# Fitting a nanobody to a PaaI family thioesterase

The target, a PaaI family thioesterase from Alcaligenaceae: MTDVPETPINMPNHDRPDVEAALAAAGWRRLNGGTFMNHIGPLWTTKDEADWRYGLQADARHLNPAGQVHGGVLQTLIDHVLSLVAWRAVDRRACITLHTDSQFLSGVSSGEFIEAHATETHRTRGMIFMRGSLAVGTRPVLHAQGIFKILSDRNGDNARHITPSV

The starting nanobody: QVQLQESGGGSVQAGGSLRLSCVASGSLSDLKLVDWYRQAPGKQRELVAGIDRGGITDYGDFVKGRFTISRDNAKNTVYLQMDSLKPEDTAVYYCAAQKSEDPVSPDVYWGHGTQVTVSS

A model of the two together, with the target as the first chain:
């Protein structure tokens, strides 16, 4: 008979092998979201037929002093996911945030997996309109909408700013 | 720095096949996403196919199962197998790669392109 610890050890960083193994077994993989998102991350992703799905494992790094995930973390997550889905919808043309708003519906505790969903609602030649949500299982956490500027072709002025030659 | 070199373009009759290659300088495993794009004269550049480091693929709607993207990390090469070619597929095909998926300011490295011409 093996002793089970009374209290699970709450690791202060993102390195949770048991959680990562469970996510990998469920078909999730780490996404390199670039500089800032990697500090909050890792962001997790999977593709279900044609649909990209995203998630974030909450841990001690994300908490406000009351022990709930900080609203700024939730806002960062949804902004990034809205822009990722927009980016995929526009043939990987770069998108920048013009506007986002969010309604915070319920709190999130350390150890919970936050699943993010986003969909395009409208598109013009220069802008894409998005709606998104965060949930833990079936519990709604956040609803949001956003407006993103679609940047010009990667060979234009914006391409020079994005990929300068060395 | 990443440099990309495309090859395998050329002329082919409608219904034929071509295989394009994109060879990366440095390690292909450091590239999170590799895409093929095409651009015909007077047309917008459009995504043909993409493959991420984990092997997940994505295709433009016009491909309709005719093209297959794959990667060979040992050769630092990404391939685009193009079957059932149509005259509408005539374009310059470009390889592009990214070290991260950052939709705001992605680092993108481009090849010089290879011409594909499909005669009717």
């Amino acid at each position: 008979m093996t002793d089970v610890p009374e209290t699970p050890i709450n690791m202060p960083n993102h390195d949770r092998p048991d959680v990562e193994a469970a996510l990998a077994a469920a078909g999730w993989r780490r996404l390199n979201g670039g500089t800032f998102m990697n500090h909050i991350g890792p962001l997790w992703t999977t593709k279900d037929e044609a649909d990209w799905r995203y998630g974030l494992q909450a841990d001690a790094r994300h908490l406000n002093p009351a022990g709930q995930v900080h609203g700024g973390v939730l806002q960062t997550l949804i902004d990034h996911v809205l822009s990722l889905v927009a980016w995929r919808a526009v043939d990987r043309r770069a998108c920048i945030t013009l506007h986002t708003d969010s309604q915070f519906l319920s709190g999130v505790s350390s150890g919970e997996f936050i699943e993010a969903h986003a969909t395009e609602t409208h598109r013009t030649r220069g802008m894409i309109f998005m709606r998104g949500s965060l949930a833990v299982g079936t519990r709604p956490v956040l609803h949001a909408q956003g407006i993103f500027k679609i940047l010009s072709d990667r060979n234009g002025d914006n391409a020079r700013h994005i990929t300068p030659s060395v | 720095q990443v440099q990309l070199q495309e090859s395998g373009g050329g002329s082919v009759q409608a219904g034929g096949s071509l295989r394009l290659s994109c060879v990366a300088s440095g390690s292909l495993s450091d590239l999170k996403l590799v895409d093929w794009y095409r651009q015909a004269p007077g047309k917008q550049r459009e995504l043909v196919a993409g493959i991420d480091r984990g092997g997940i693929t994505d295709y433009g709607d016009f491909v309709k199962g005719r093209f297959t993207i794959s990667r060979d990390n040992a050769k630092n090469t990404v391939y685009l197998q193009m079957d059932s070619l149509k005259p509408e597929d005539t374009a310059v095909y470009y390889c592009a790669a990214q070290k991260s998926e950052d939709p705001v300011s992605p680092d993108v490295y481009w090849g010089h392109g290879t011409q594909v011409t499909v005669s009717s």

The site spans the target's R29–G34 loop, strand residues K47 and W52, a helix bearing W87 and R88, and the following loop around R92. The nanobody meets it with its binding loops, CDR1 to CDR3, and some framework. Numbering is sequential along each chain.

All structures and outcomes here are predictions from a modeled interface, and none is measured. Each mutant makes its swaps in the current lead, the best nanobody so far.

## Around CDR2 and CDR3

Problem: Binder D35 forms a salt bridge with target R92, while I56 rests against target R29, K47 and W52. What does D35Q/I56Y do?

Solution: Predicted binding is greatly reduced. No reliable pose emerges, so a lost charge pair and a crowded tyrosine are only possible explanations.

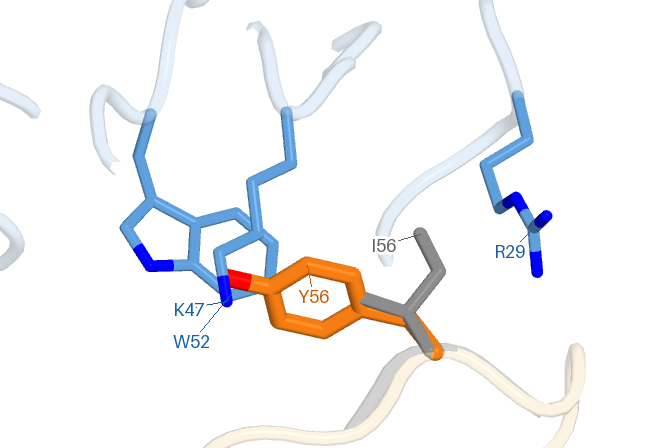
I56Y overlaid on the earlier pose, with the old side chain gray, the new one orange, and target R29, K47 and W52 blue. Dashes in these pictures mark polar contacts in a single prediction; the description keeps to bonds found in a majority of the models.

Problem: Binder G55 has no consistent contact, while P103 sits against target S83, L84 and W87 and pairs backbones with C95. How does G55D/P103L fare?

Solution: It underperforms badly in silico, without a dependable pose. Proline's compact ring may suit the helix, though either swap could be responsible.

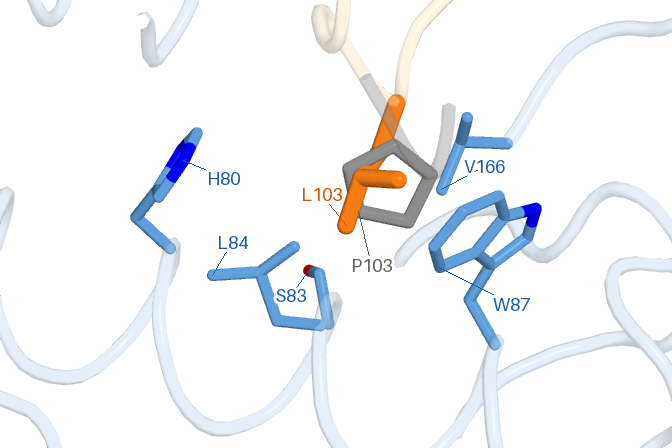
P103L beside target H80, S83, L84 and W87.

Problem: Binder G54 grazes target R29, and D107 grazes target I162 and T163. What comes of G54W/D107S?

Solution: This mutant is expected to be a far weaker binder. Its placement is uncertain, and the sparse original contacts do not explain the loss.

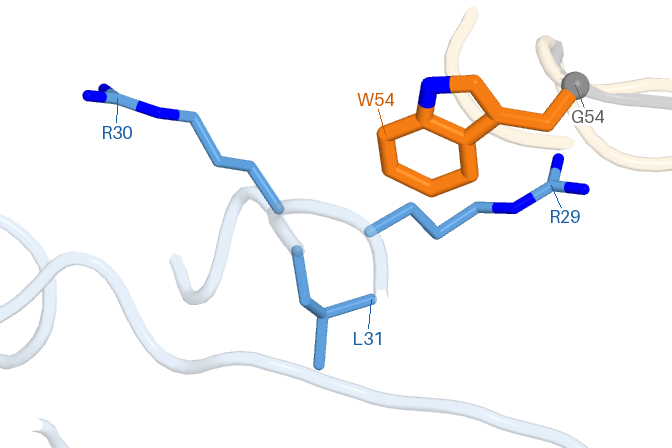
G54W overlaid on the earlier pose, near target R29, R30 and L31.

Problem: Binder Q98 brushes target W87, and P106 brushes target I162 and T163. What about Q98R/P106R?

Solution: Predicted binding is greatly improved, making this the current lead. In a shifted pose, R98 lies against target R92 and hydrogen-bonds to its backbone, while R106 engages target L151, S152 and R154. Binder Y37 and D107 gain bonds as K99 and E101 lose some. Arginine's reach and hydrogen-bond donors plausibly outweigh the repulsion from target R92.

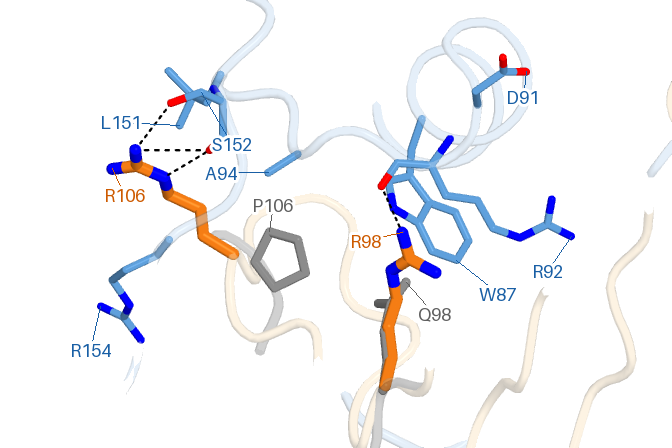
Q98R/P106R, with the old binder overlaid on the new pose, near target W87, R92, L151, S152 and R154.

Problem: Binder D52 pairs with the charge of target R29, and R98 holds target R92. How does D52Q/R98Y compare?

Solution: It is expected to reduce affinity sharply. Q52 and Y98 only skim the target, suggesting that neither replaces the polar bonds removed.

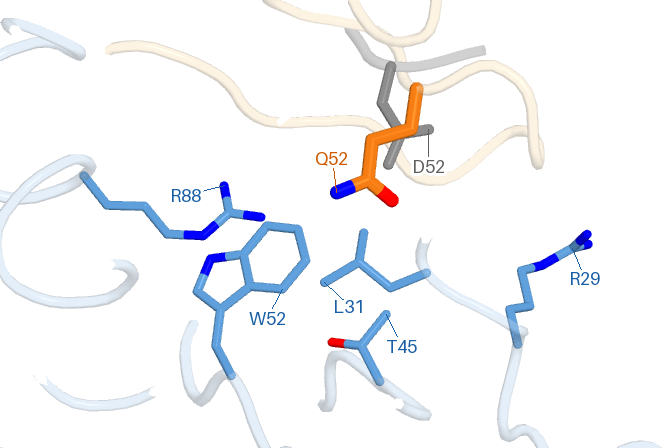
D52Q among target R29, L31, W52 and R88.

Problem: Binder D35 bridges to target R92, while R106 meets target L151, S152 and R154. What follows from D35E/R106L?

Solution: The mutant underperforms by a wide margin in silico. The pose moves, E35 keeps the salt bridge, and L106 lies against target N158. Framework bonds to target D91 disappear. Leucine's side chain cannot hydrogen-bond, and the longer acid may disturb the fit around target R92.

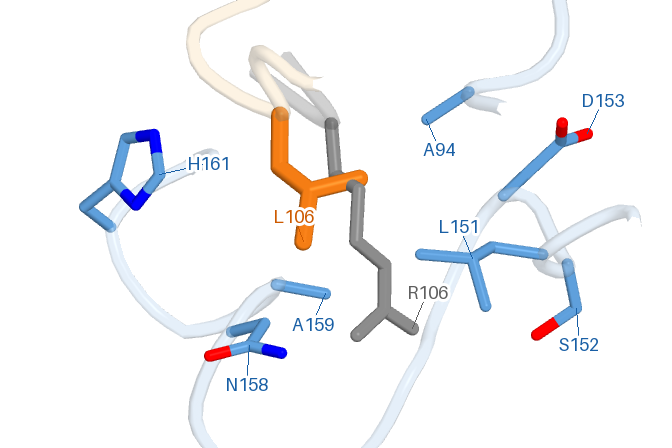
R106L near target L151, S152 and N158.

## Between the target's R29 loop and W87 helix

Problem: Binder D52 has its salt bridge to target R29, and V104 touches target I96. What does D52Y/V104S change?

Solution: It outperforms in silico and becomes the current lead. Y52 lies against target R29 and W52 and hydrogen-bonds to R88 and R92. Binder S104 makes little contact, so the ring's broad surface is a plausible contributor, although neither swap is tested alone.

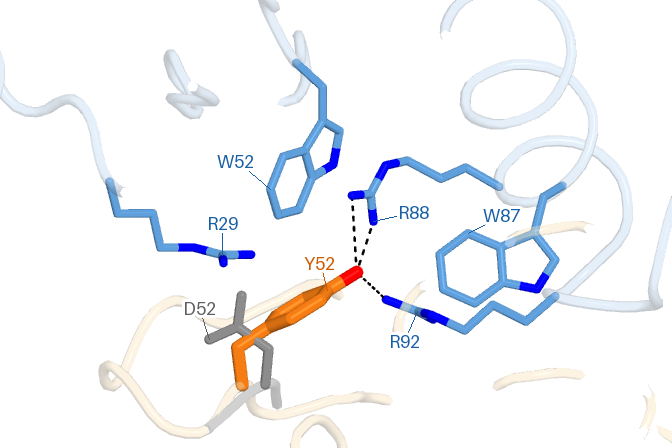
D52Y among target R29, W52, R88 and R92.

Problem: Binder K32 now scarcely reaches target N32, while E101 bridges to target R29 and touches L31. How does K32E/E101A do?

Solution: It is expected to enhance affinity, and both swaps are carried forward. E32 contacts target L31 and bonds to the backbone of N32. A101 nestles against target L31 and W87, its backbone bonding to N32 and H80. A small side chain may let CDR3 settle closer, while E32 may suit this arginine-rich neighborhood.

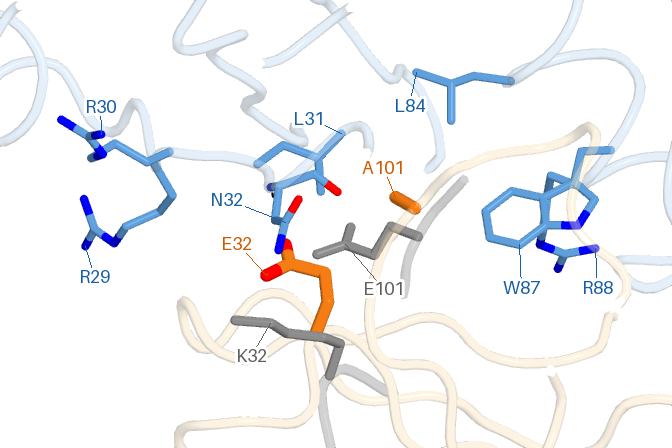
K32E/E101A beside target R29, L31, N32 and W87.

Problem: Binder G54 grazes target R29, and A101 contacts target L31, N32, H80 and W87. What happens with G54D/A101P?

Solution: Predicted binding is reduced. D54 gains a salt bridge to target R29, but the pose shifts and P101 keeps only target W87. Proline lacks a backbone NH, which may explain some of the lost hydrogen bonding.

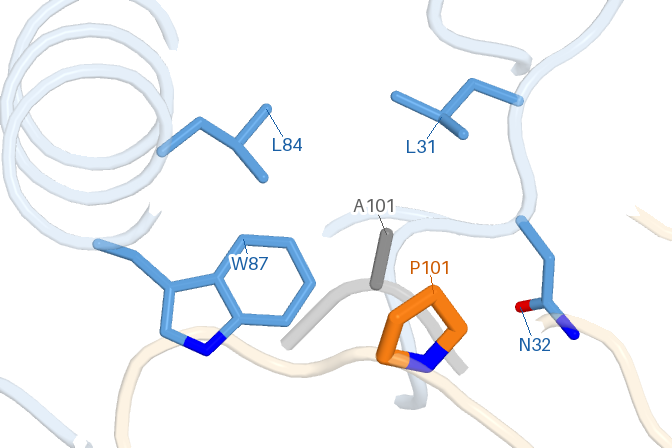
A101P near target L31, N32, L84 and W87.

Problem: Starting from those same G54 and A101 contacts, what does G54D/A101E do?

Solution: A weaker binder is expected. Both acids bridge to target R29, and E101 also pairs with target R88 and keeps the N32 backbone bond. However, the bond to target H80 goes, and binder E32 loses its hold. Extra salt bridges apparently cannot replace a close fit, though D54 may share the blame.

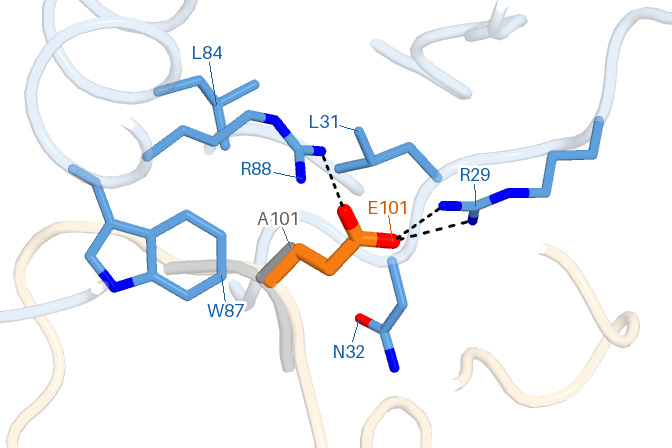
A101E among target R29, N32, W87 and R88.

Problem: Binder Y52 touches target L31 and W52 and bonds to R92, while A101 sits against target L31 and W87, bonding to N32 and H80. What about Y52D/A101P?

Solution: Predicted binding is steeply reduced. D52 regains its bridge to target R29, but P101 lacks alanine's backbone bonds, and binder I56 leaves target T45 and T46. Losing the ring probably compounds the cost of proline.

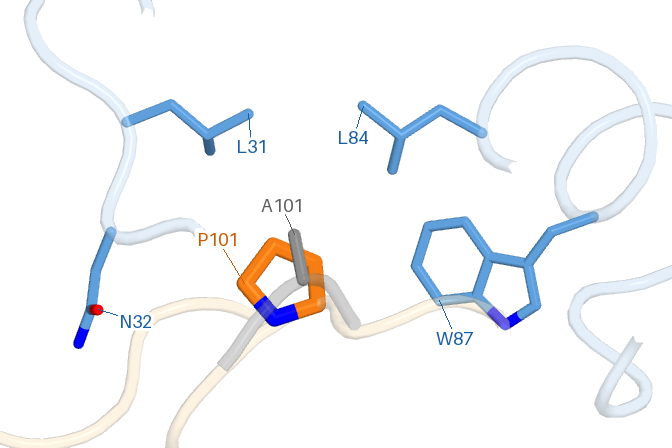
A101P with target L31, N32, L84 and W87.

## Around target W52, W87 and R92

Problem: Binder Y52 contacts target L31, W52 and R92, and I56 spans target R29, T45–K47 and W52. Where does Y52F/I56G land?

Solution: Predicted binding is essentially unchanged, so the current lead stays. F52 touches the same partners, G56 makes little contact, and binder D58 gains a hydrogen bond to target W52. The hydroxyl and isoleucine both look dispensable, unless their effects offset each other.

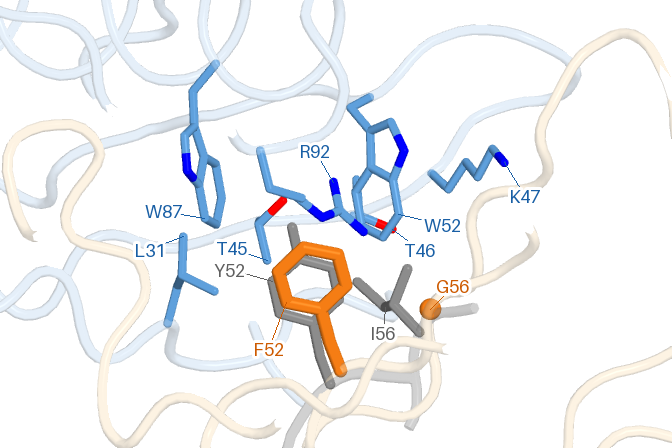
Y52F/I56G near target L31, K47, W52 and R92.

Problem: Binder L33 leans on target W87 and R92, while D58 bridges to target K47, R88 and R92 and touches W52. How does L33D/D58W fare?

Solution: It is expected to be a much weaker binder. D33 pairs with target R92 but loses W87, and W58 retains only target W52. Removing an acid from this positive cluster is a likely cost.

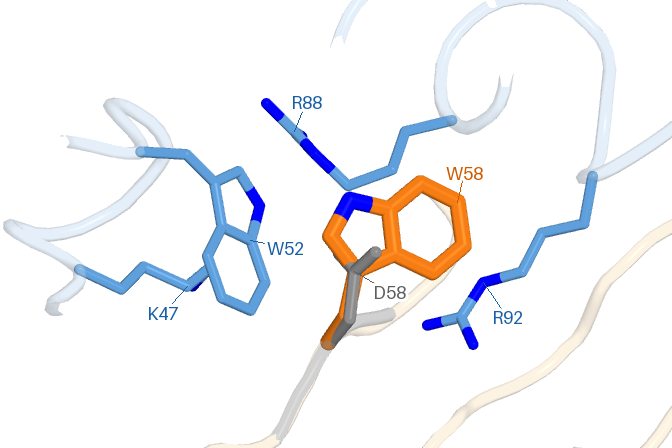
D58W among target K47, W52, R88 and R92.

Problem: Binder L33 contacts target W87 and R92, and S100 touches target N32. What does L33V/S100N bring?

Solution: It performs about equally in silico and is not kept. V33 retains target R92, while N100 reaches target N32 and G34. Small gains may balance the lost contacts, including binder D58's bridge to target R88.

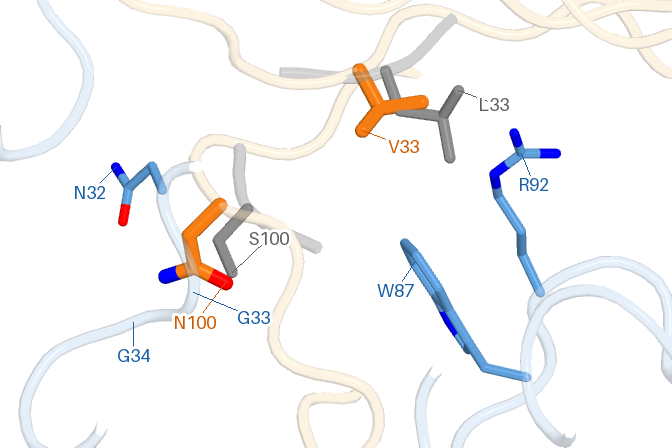
L33V/S100N beside target N32, G34, W87 and R92.

Problem: Binder D35 and R98 both bond to target R92, and R98 also lies against target W87. What results from D35Q/R98M?

Solution: The pair is expected to reduce affinity. Q35 hydrogen-bonds to target R92 without a charge pair, and M98 keeps only target W87. Bonds to target D91 and K47 are also lost, suggesting an interdependent polar network.

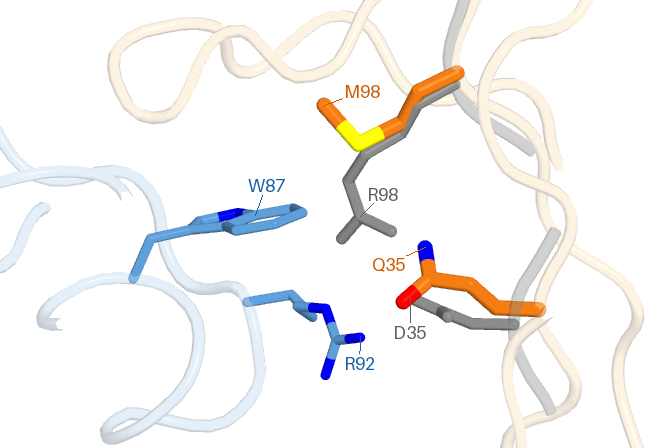
D35Q/R98M beside target W87 and R92.

Problem: Binder A101 meets target L31, N32, H80 and W87, while S104 skims target A94–I96. How does A101Y/S104W compare?

Solution: It underperforms heavily in silico. W104 gains contacts with target D79, H80, S83 and I96, while Y101 picks up target L84 but loses W87 and H80. The added bulk may keep CDR3 from seating well, though the contacts do not settle this.

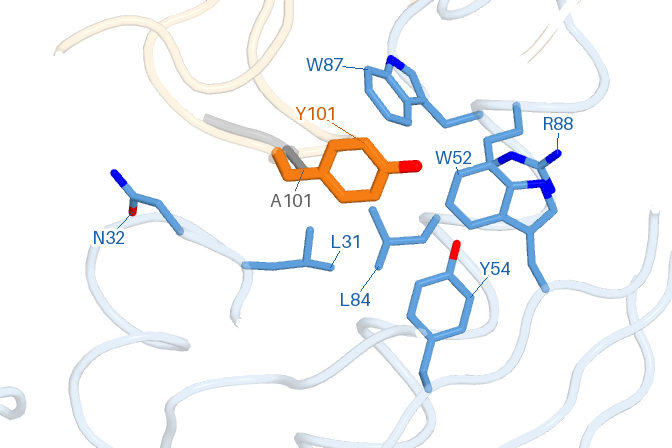
A101Y near target L31, N32, L84 and W87.

## The whole interface

The best design carries K32E/D52Y/Q98R/E101A/V104S/P106R and is expected to be a far stronger binder than the start.

Its sequence: QVQLQESGGGSVQAGGSLRLSCVASGSLSDLELVDWYRQAPGKQRELVAGIYRGGITDYGDFVKGRFTISRDNAKNTVYLQMDSLKPEDTAVYYCAARKSADPSSRDVYWGHGTQVTVSS

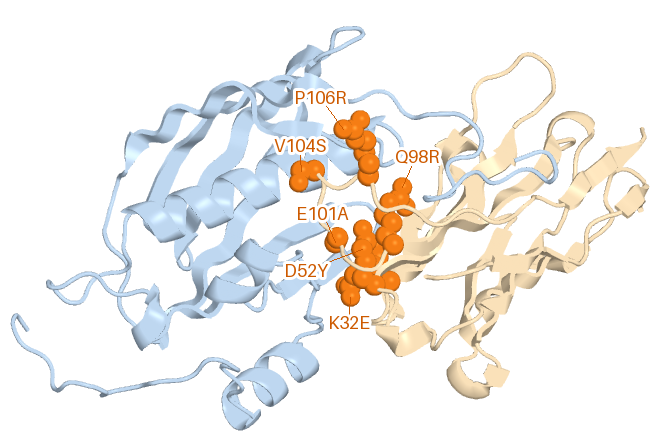
The final complex, with the target pale blue, the binder pale orange and the changed side chains as orange spheres.

The predictions favor acids at binder positions 35 and 58, facing target R92 and its positive neighbors, and an aromatic ring at 52 against target L31 and W52. They favor a nonpolar residue at binder position 33 and the arginine pair at 98 and 106, although R106 ends up touching only target L151. Along the target's N32 loop and W87 helix, they prefer binder E32 alongside a small A101, with P103 retained.

Because the swaps come in pairs, these individual roles remain inferences. The modeled results argue against neutralizing binder D35 or D58, replacing the new arginines with uncharged residues, or putting proline or a large side chain at 101. Binder G54 is also safest left alone, as every mutant that changes it underperforms in silico.